The target is a phage tail assembly chaperone from Eubacterium, possibly a single domain of it.

Target sequence: MKEVEVKQEMEKDEILSNENSLLDALLDAADFAADEDSWRTIKVENRKPFSFRVHALSEEDIEQCRKDATPMVRNPQGKRLPKIEGETDYVKLRSLKIYRATVREDQEKLWNNPQLQAQFKGKLGLVVVQPTDIIDAVLKAGQKSQICDIIDELSGFDSDDEIKAEDYAKN

Starting minibinder sequence: SREAQLLGEIAMFKQQMAEAESKQAFYRALIAEADILMEEQGENEDGYAKMKRGLQGLLRKAQAEYQEALDLKQESEADLAELLS

Here is the predicted structure of the unmutated complex.
């Protein structure tokens, strides 16, 4: 009777300890995946160089950028049906990703800086200057593509091999 | 049900009308700002005048979007009235 109860208590304690260890590992993995303190400096080598920091985008961030770059259009199956997604504007998508991935401090200094927005208003002939207008004005298409590749790499998209990093091809 | 479908359509077109109204208000505000900038910054007057003409075209598009949604809403309302008669 007591011996059975003691064994059950030890098995219960062992199970709870293993569950706590798994929970700690999962919580740590969630913190690691969401770590916005991990960033990379982008150096733009124009005639007058400048830099800013980017971080990884969550899947939610990327989906929001895609939605913001995708117009809703009339349903071709009937005018009284709900609108559907049209074609994604990939130029706009790249600029939105760069904006969203820019660390908040650098967003405020560059893309969301009211003094810069006011100066670009006249330079660009725009009544309202959005952060992406500044990005488009100062970055060439190839530079935006390269920055988005870096953002994608930070976000884990260009690697299938996080488990294969040690890989058996030591041969 | 047919009634629920028609009510859903009407709600959808009301939302499209509200979105078109919001666009119109936005473009009217930008047109007003462009007028101010042309008066204040004559050096870039031709640039703002061109932008104003583009904004007026966008305003006309938003007005047409409103009217189209209104027309479609009225079609669904007529079908609903017939169903309930």
């Amino acid at each position: 009777m007591k011996e059975v109860e003691v064994k059950q208590e030890m098995e219960k304690d062992e199970i709870l300890s293993n569950e706590n260890s798994l929970l700690d590992a999962l919580l740590d993995a969630a913190d690691f995946a969401a770590d916005e303190d991990s960033w990379r400096t982008i150096k733009v080598e124009n005639r007058k160089p400048f830099s800013f920091r980017v971080h990884a985008l969550s899947e939610e961030d990327i989906e929001q950028c895609r939605k913001d770059a995708t117009p809703m259009v009339r349903n071709p199956q009937g005018k009284r049906l709900p609108k559907i997604e049209g074609e994604t504007d990939y130029v706009k998508l790249r600029s939105l990703k760069i904006y969203r991935a820019t660390v908040r401090e650098d967003q405020e200094k560059l893309w969301n800086n009211p003094q810069l927005q006011a100066q670009f208003k006249g330079k660009l002939g725009l009544v309202v200057v959005q952060p992406t207008d500044i990005i488009d004005a100062v970055l060439k298409a190839g530079q935006k593509s390269q920055i988005c590749d870096i953002i994608d790499e930070l976000s884990g998209f260009d690697s299938d091999d996080e488990i294969k990093a040690e890989d058996y091809a030591k041969n | 049900s047919r009634e629920a479908q028609l009510l859903g359509e009407i709600a959808m077109f009301k939302q499209q009308m509200a979105e078109a109204e919001s666009k119109q208000a936005f473009y009217r505000a930008l047109i007003a700002e462009a007028d101010i900038l042309m008066e204040e910054q004559g050096e870039n007057e031709d640039g703002y005048a061109k932008m104003k003409r583009g904004l007026q075209g966008l305003l006309r598009k938003a007005q047409a979007e409103y009217q189209e949604a209104l027309d479609l809403k009225q079609e669904s309302e007529a079908d609903l009235a017939e169903l309930l008669s």

All structures and binding effects described here are computational predictions, not experimental observations.

The first candidate carries F13I, in the binder's first helix, and its predicted consequence is greatly weakened binding. In the starting design, F13 lies against R80, a loop residue of the target. With isoleucine, the binder cannot be placed on the target with confidence, so its new contacts are unknown. A flat aromatic ring can support an arginine side chain in a way that a branched aliphatic group cannot, which may account for the loss. The starting design remains the parent sequence.

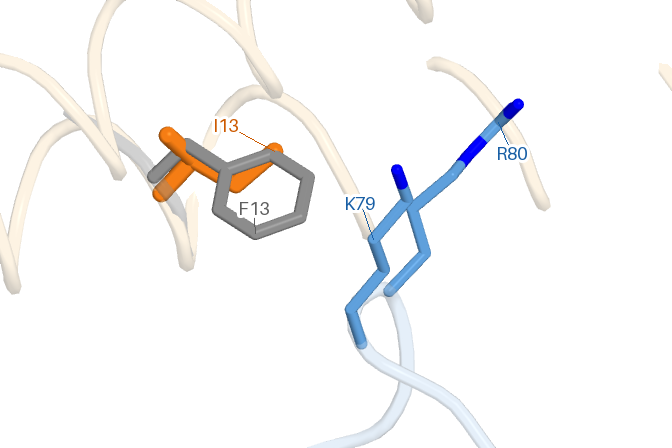
F13I near target K79 and R80, with the variant laid onto the earlier design's pose, the old side chain in gray, the new one in orange and target residues in blue. Each close-up shows one of several predicted models, with close polar atoms joined by dashes; the text follows the consensus of the predictions, so the two can differ.

The model suggests that M51S, in the binder's second helix, leaves affinity higher than before. Methionine rests against target L126 and V127, whereas serine forms a hydrogen bond with the backbone of V127. Elsewhere, binder L37 gains contact with target K121 and V127, and binder N44 with target G122. The smaller side chain plausibly lets this stretch of the target settle closer while offering its backbone a polar partner. M51S enters the parent sequence.

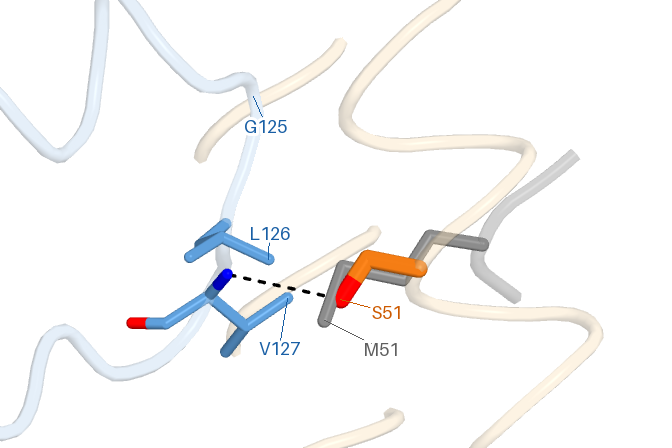
M51S beside target G125, L126 and V127.

Y48F, also in the second helix, seems not to matter for predicted binding. Phenylalanine covers target K121, G125 and L126 just as tyrosine does, which suggests that the ring is the useful part of the residue. A salt bridge between binder E33 and target K121 disappears without evident cost. The parent sequence keeps tyrosine.

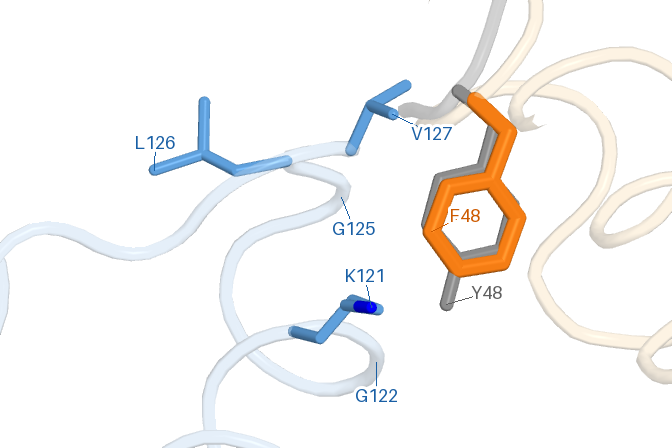
Y48F with target K121, G122, G125, L126 and V127.

Variant L72P behaves in the model as a compromised binder. Leucine, in the second helix, lies against target K79, and proline touches both K79 and R80, so lost contact does not explain the result. Proline lacks a backbone amide hydrogen and may distort the helix, and it also offers a shorter nonpolar surface than leucine. The edit is discarded.

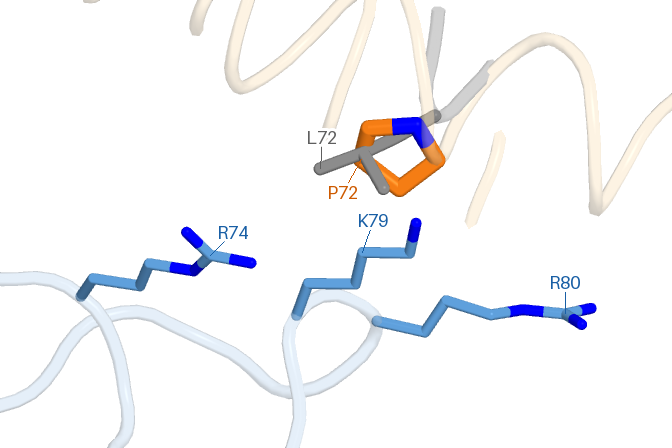
L72P near target R74, K79 and R80.

The computed consequence of E9A is weakened binding. From the first helix, E9 forms a salt bridge with target R80. Alanine still touches the arginine, and binder M12 now does so too, but neither can pair with its positive charge. Nonpolar contact appears to be an incomplete substitute in this background, and E9 is retained.

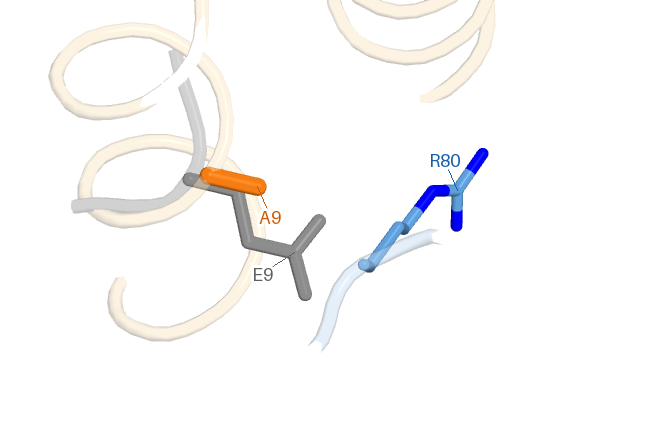
E9A beside target R80.

According to the model, E33S leaves affinity about where it was. This first-helix glutamate pairs with target K121 and rests on V127. Serine gives up the salt bridge and only grazes V127, while neighbouring binder A34 comes into contact with that valine. As with Y48F, the charge pair at K121 appears dispensable, perhaps because water competes effectively for both partners. The parent sequence is unchanged.

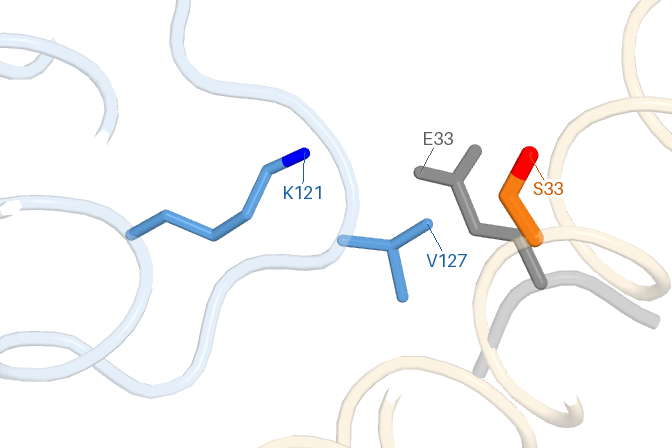
E33S with target K121 and V127.

L55Y, in the second helix, seems to help predicted binding. Both leucine and tyrosine contact target V127, and the visible differences lie nearby. Binder N44 gains a hydrogen bond to the backbone of target K123, and binder S51 gains one to that of G125, while the E33 salt bridge and the packing of N44 against G122 are lost. The larger ring may seat the target segment in a position better suited to backbone hydrogen bonding. L55Y joins M51S in the parent sequence.

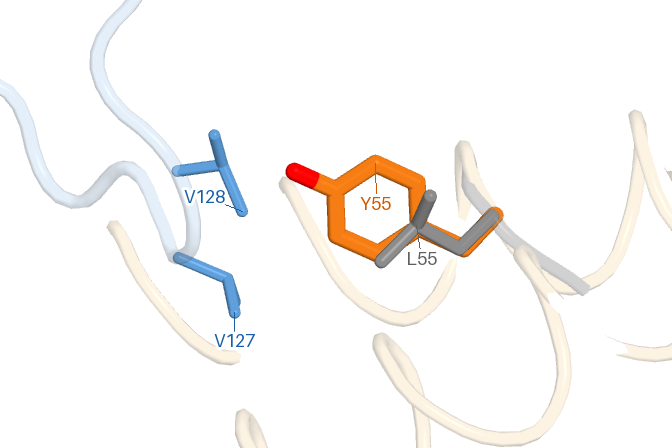
L55Y beside target V127 and V128.

Variant E9Q is modelled as a poorer binder than the parent sequence. Glutamine has nearly the shape of glutamate and stays against target R80, but it cannot form the salt bridge. Binder E75 gains a backbone hydrogen bond with R80, and binder E68 loses packing against target R74. Together with E9A, the result suggests that the charge at position 9 is useful in the design as it stands. The edit is not kept.

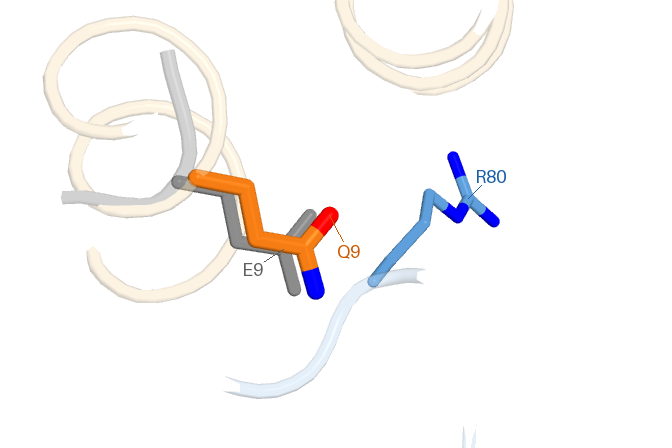
E9Q next to target R80.

The predicted consequence of L72D is severely weakened binding. Aspartate still touches target K79 but forms no salt bridge with it, and packing is lost between binder Y48 and target K121 and between binder E68 and target R74. Like proline, aspartate is shorter than leucine and less suited to a helix. Both results are consistent with a need for a helix-forming, nonpolar residue against the hydrocarbon stem of the lysine. L72 stays.

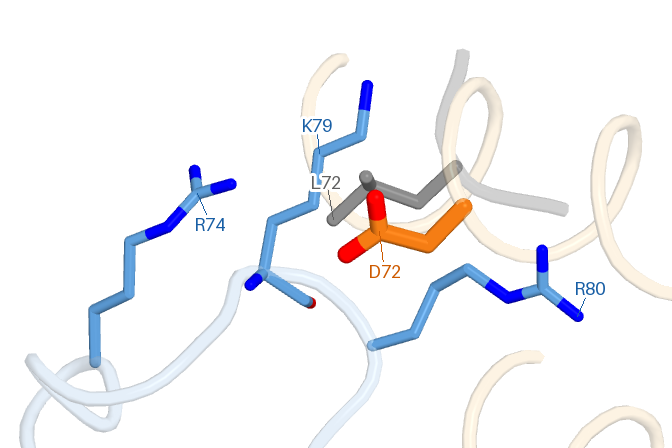
L72D near target R74, K79 and R80.

The model suggests that L6Q, early in the first helix, leaves affinity lower than before. Leucine only brushes target R80, whereas glutamine forms a hydrogen bond with it. Binder E75 also gains a salt bridge to R80, and the positively charged binder R2 is no longer close to it. Further away, binder N44 exchanges its hydrogen bond to the target K123 backbone for packing against G122. These mostly favorable-looking changes do not explain the decline, and the edit is set aside.

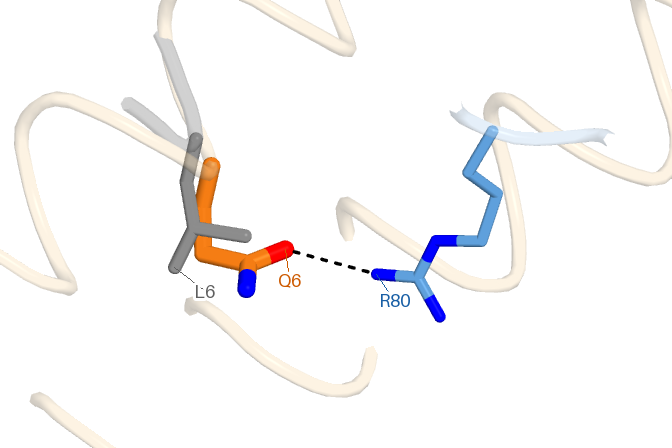
L6Q beside target R80.

G47L, in the second helix, appears to make little difference to predicted binding. Glycine makes marginal contact with target G125, while leucine reaches L124. Binder Y55 gains a hydrogen bond to the backbone of target V127, and binder N44 again trades its bond to K123 for contact with G122. There seems to be room for a larger side chain here, but filling it brings no net benefit, and the parent sequence keeps glycine.

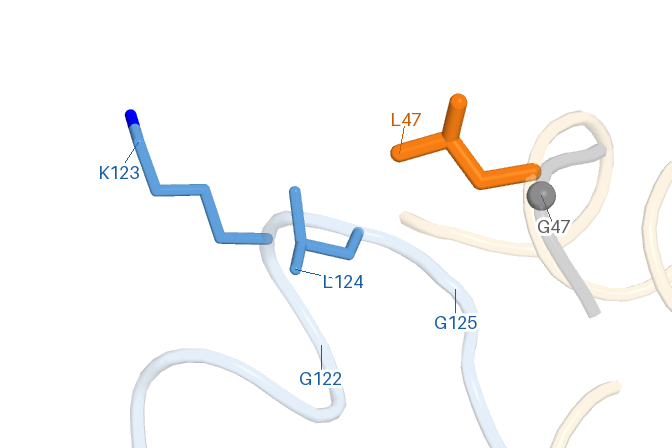
G47L with target G122, K123, L124 and G125.

Variant Q16E behaves computationally as an improved binder. Glutamine, in the first helix, forms a hydrogen bond with target R74, and glutamate turns this into a salt bridge with almost no change in size. Binder E68 loses packing against R74, and binder R2 is no longer near target R80. The gain probably comes from adding a complementary charge where a side chain already reaches the arginine. Q16E is carried forward with M51S and L55Y.

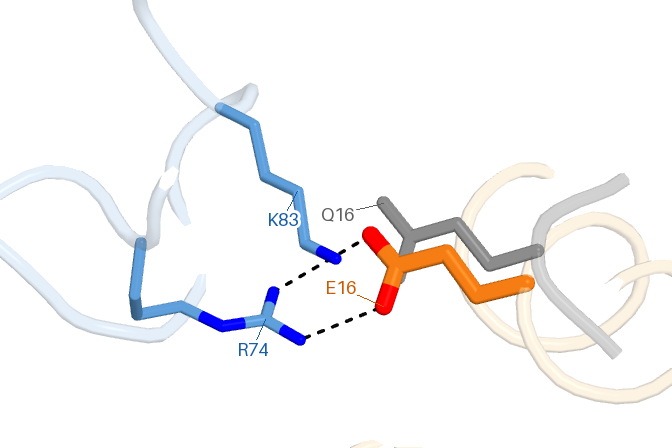
Q16E near target R74 and K83.

The modelled consequence of D79R is weakened binding. Aspartate, late in the second helix, forms a salt bridge with target R80. Arginine keeps contact but places one positive charge beside another, so attraction presumably gives way to repulsion. Binder E9 gains packing against R80, and binder Y48 loses a hydrogen bond to the backbone of target K121. The parent sequence retains D79.

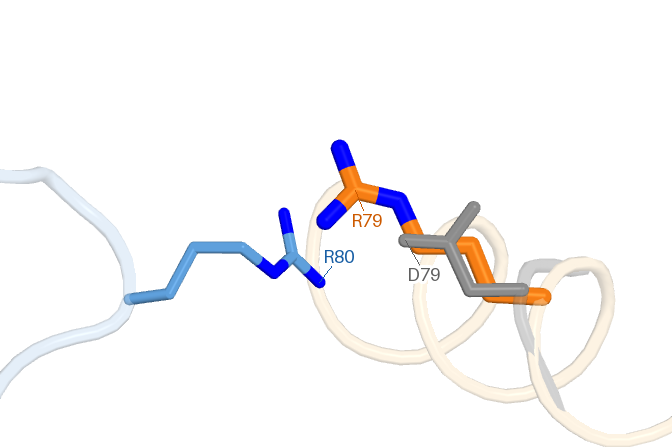
D79R beside target R80.

The model indicates that N44F leaves affinity essentially unchanged. From the loop between the binder's helices, asparagine forms hydrogen bonds with the backbone of target G122 and K123. Phenylalanine instead rests against G122, and binder Y48 shifts its hydrogen bond from the backbone of K121 to that of G122. The new contacts may offset the lost ones, making this a tolerant position. The edit is not adopted.

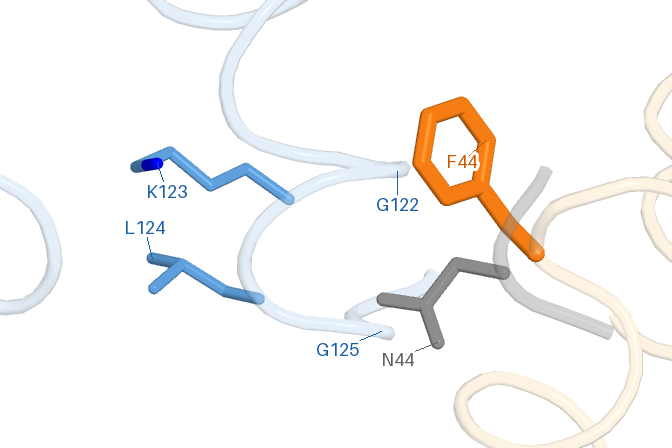
N44F with target G122, K123, L124 and G125.

Y48F, now made in the parent sequence containing L55Y and Q16E, seems not to affect predicted binding. Here the tyrosine has a hydrogen bond to the backbone of target K121. Phenylalanine gives this up but still covers K121, G125 and L126, and also touches G122. Binder N44 loses its backbone hydrogen bonds while gaining packing against G122, and binder R2 approaches target R80. The ring again appears sufficient, although with nothing gained the tyrosine stays.

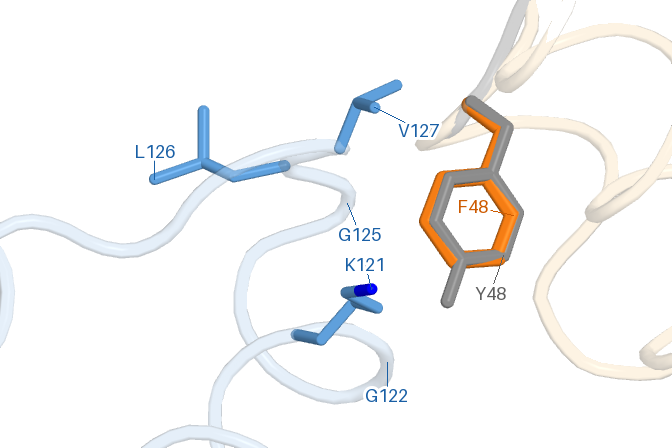
Y48F among target K121, G122, G125, L126 and V127.

Variant E9Q, revisited in the current background, is modelled as roughly equivalent to the parent sequence. As before, the salt bridge with target R80 becomes simple packing and binder E75 gains a backbone hydrogen bond with that arginine. This time binder M12 loses contact with target L81. The background differs from the earlier attempt only by Q16E, so the added salt bridge to R74 may make the charge at position 9 less necessary. E9 is nevertheless kept.

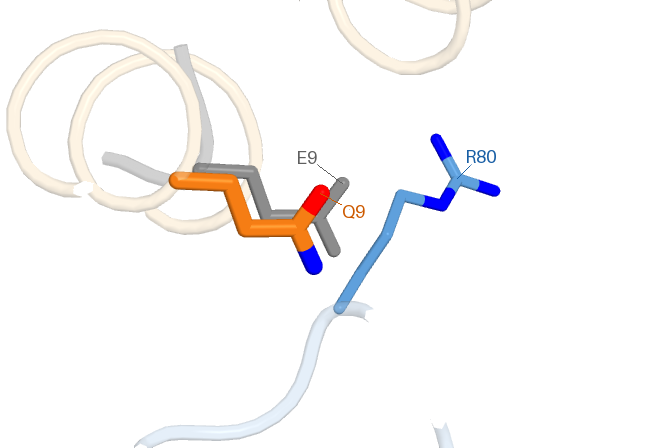
E9Q beside target R80.

The computed consequence of L30Q is weakened binding. Leucine, in the first helix, lies against target V127, and glutamine touches both V127 and V128. Hydrogen bonds from binder N44 and S51 to the target backbone at K123 and G125 are lost, while N44 gains packing against G122 and binder R2 approaches target R80. A polar amide is probably a poor partner for valines, even when it reaches further across them. The edit is discarded.

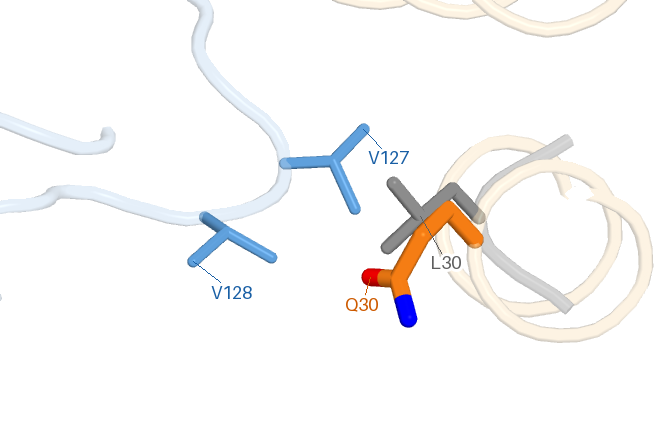
L30Q against target V127 and V128.

The model suggests that Y48K leaves affinity below that of the parent sequence. Tyrosine covers target K121, G125 and L126 and bonds to the K121 backbone, whereas lysine scarcely reaches G125. Binder L37 also loses contact with K121, binder N44 loses its bond to K123, and binder R2 moves near target R80. Since phenylalanine is tolerated, the likely cause is loss of the broad ring, perhaps compounded by a positive charge near the target's lysines. Y48 is retained.

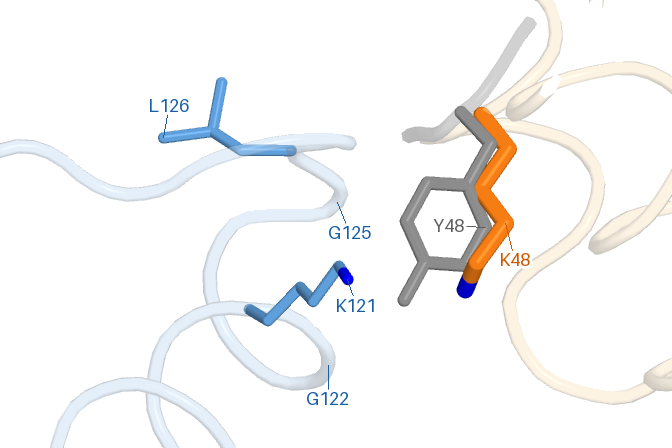
Y48K with target K121, G122, G125 and L126.

The best design overall carries Q16E, M51S and L55Y. It is predicted to bind far better than the starting design, and its interface is modelled with confidence.

Final sequence: SREAQLLGEIAMFKQEMAEAESKQAFYRALIAEADILMEEQGENEDGYAKSKRGYQGLLRKAQAEYQEALDLKQESEADLAELLS

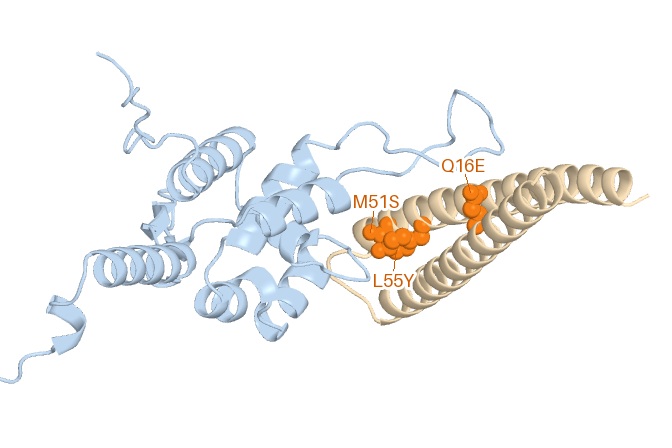
The whole final complex, with the target in pale blue, the binder in pale orange and the side chains that differ from the start as orange spheres.

The predictions favor a binder that serves two regions of this target. At the positively charged loop containing target R74, K79 and R80, they favor acidic side chains facing the arginines. Binder E16 and E68 pair with R74, while E9, E75 and D79 pair with R80, supported by a hydrogen bond from S76. Of these, edits support the charges at positions 16 and 79 and, depending on the background, at 9. The same loop also appears to need nonpolar support, particularly aromatic F13 against R80 and helix-forming L72 against K79. Binder M12 contacts target L81 and P82 but is untested.

Along target K121 to V128, the predictions favor nonpolar cover combined with hydrogen bonding to the backbone. This means an aromatic ring at binder position 48, leucine at 30 and tyrosine at 55 against V127, and a small polar serine at 51, with the untested L37 adding contact. Positions 33, 44 and 47 tolerate the replacements tried. The edits they disfavor are isoleucine in place of the ring at 13, proline or aspartate at 72, a positive charge at 79, lysine at 48, and glutamine in place of leucine at 6 or 30.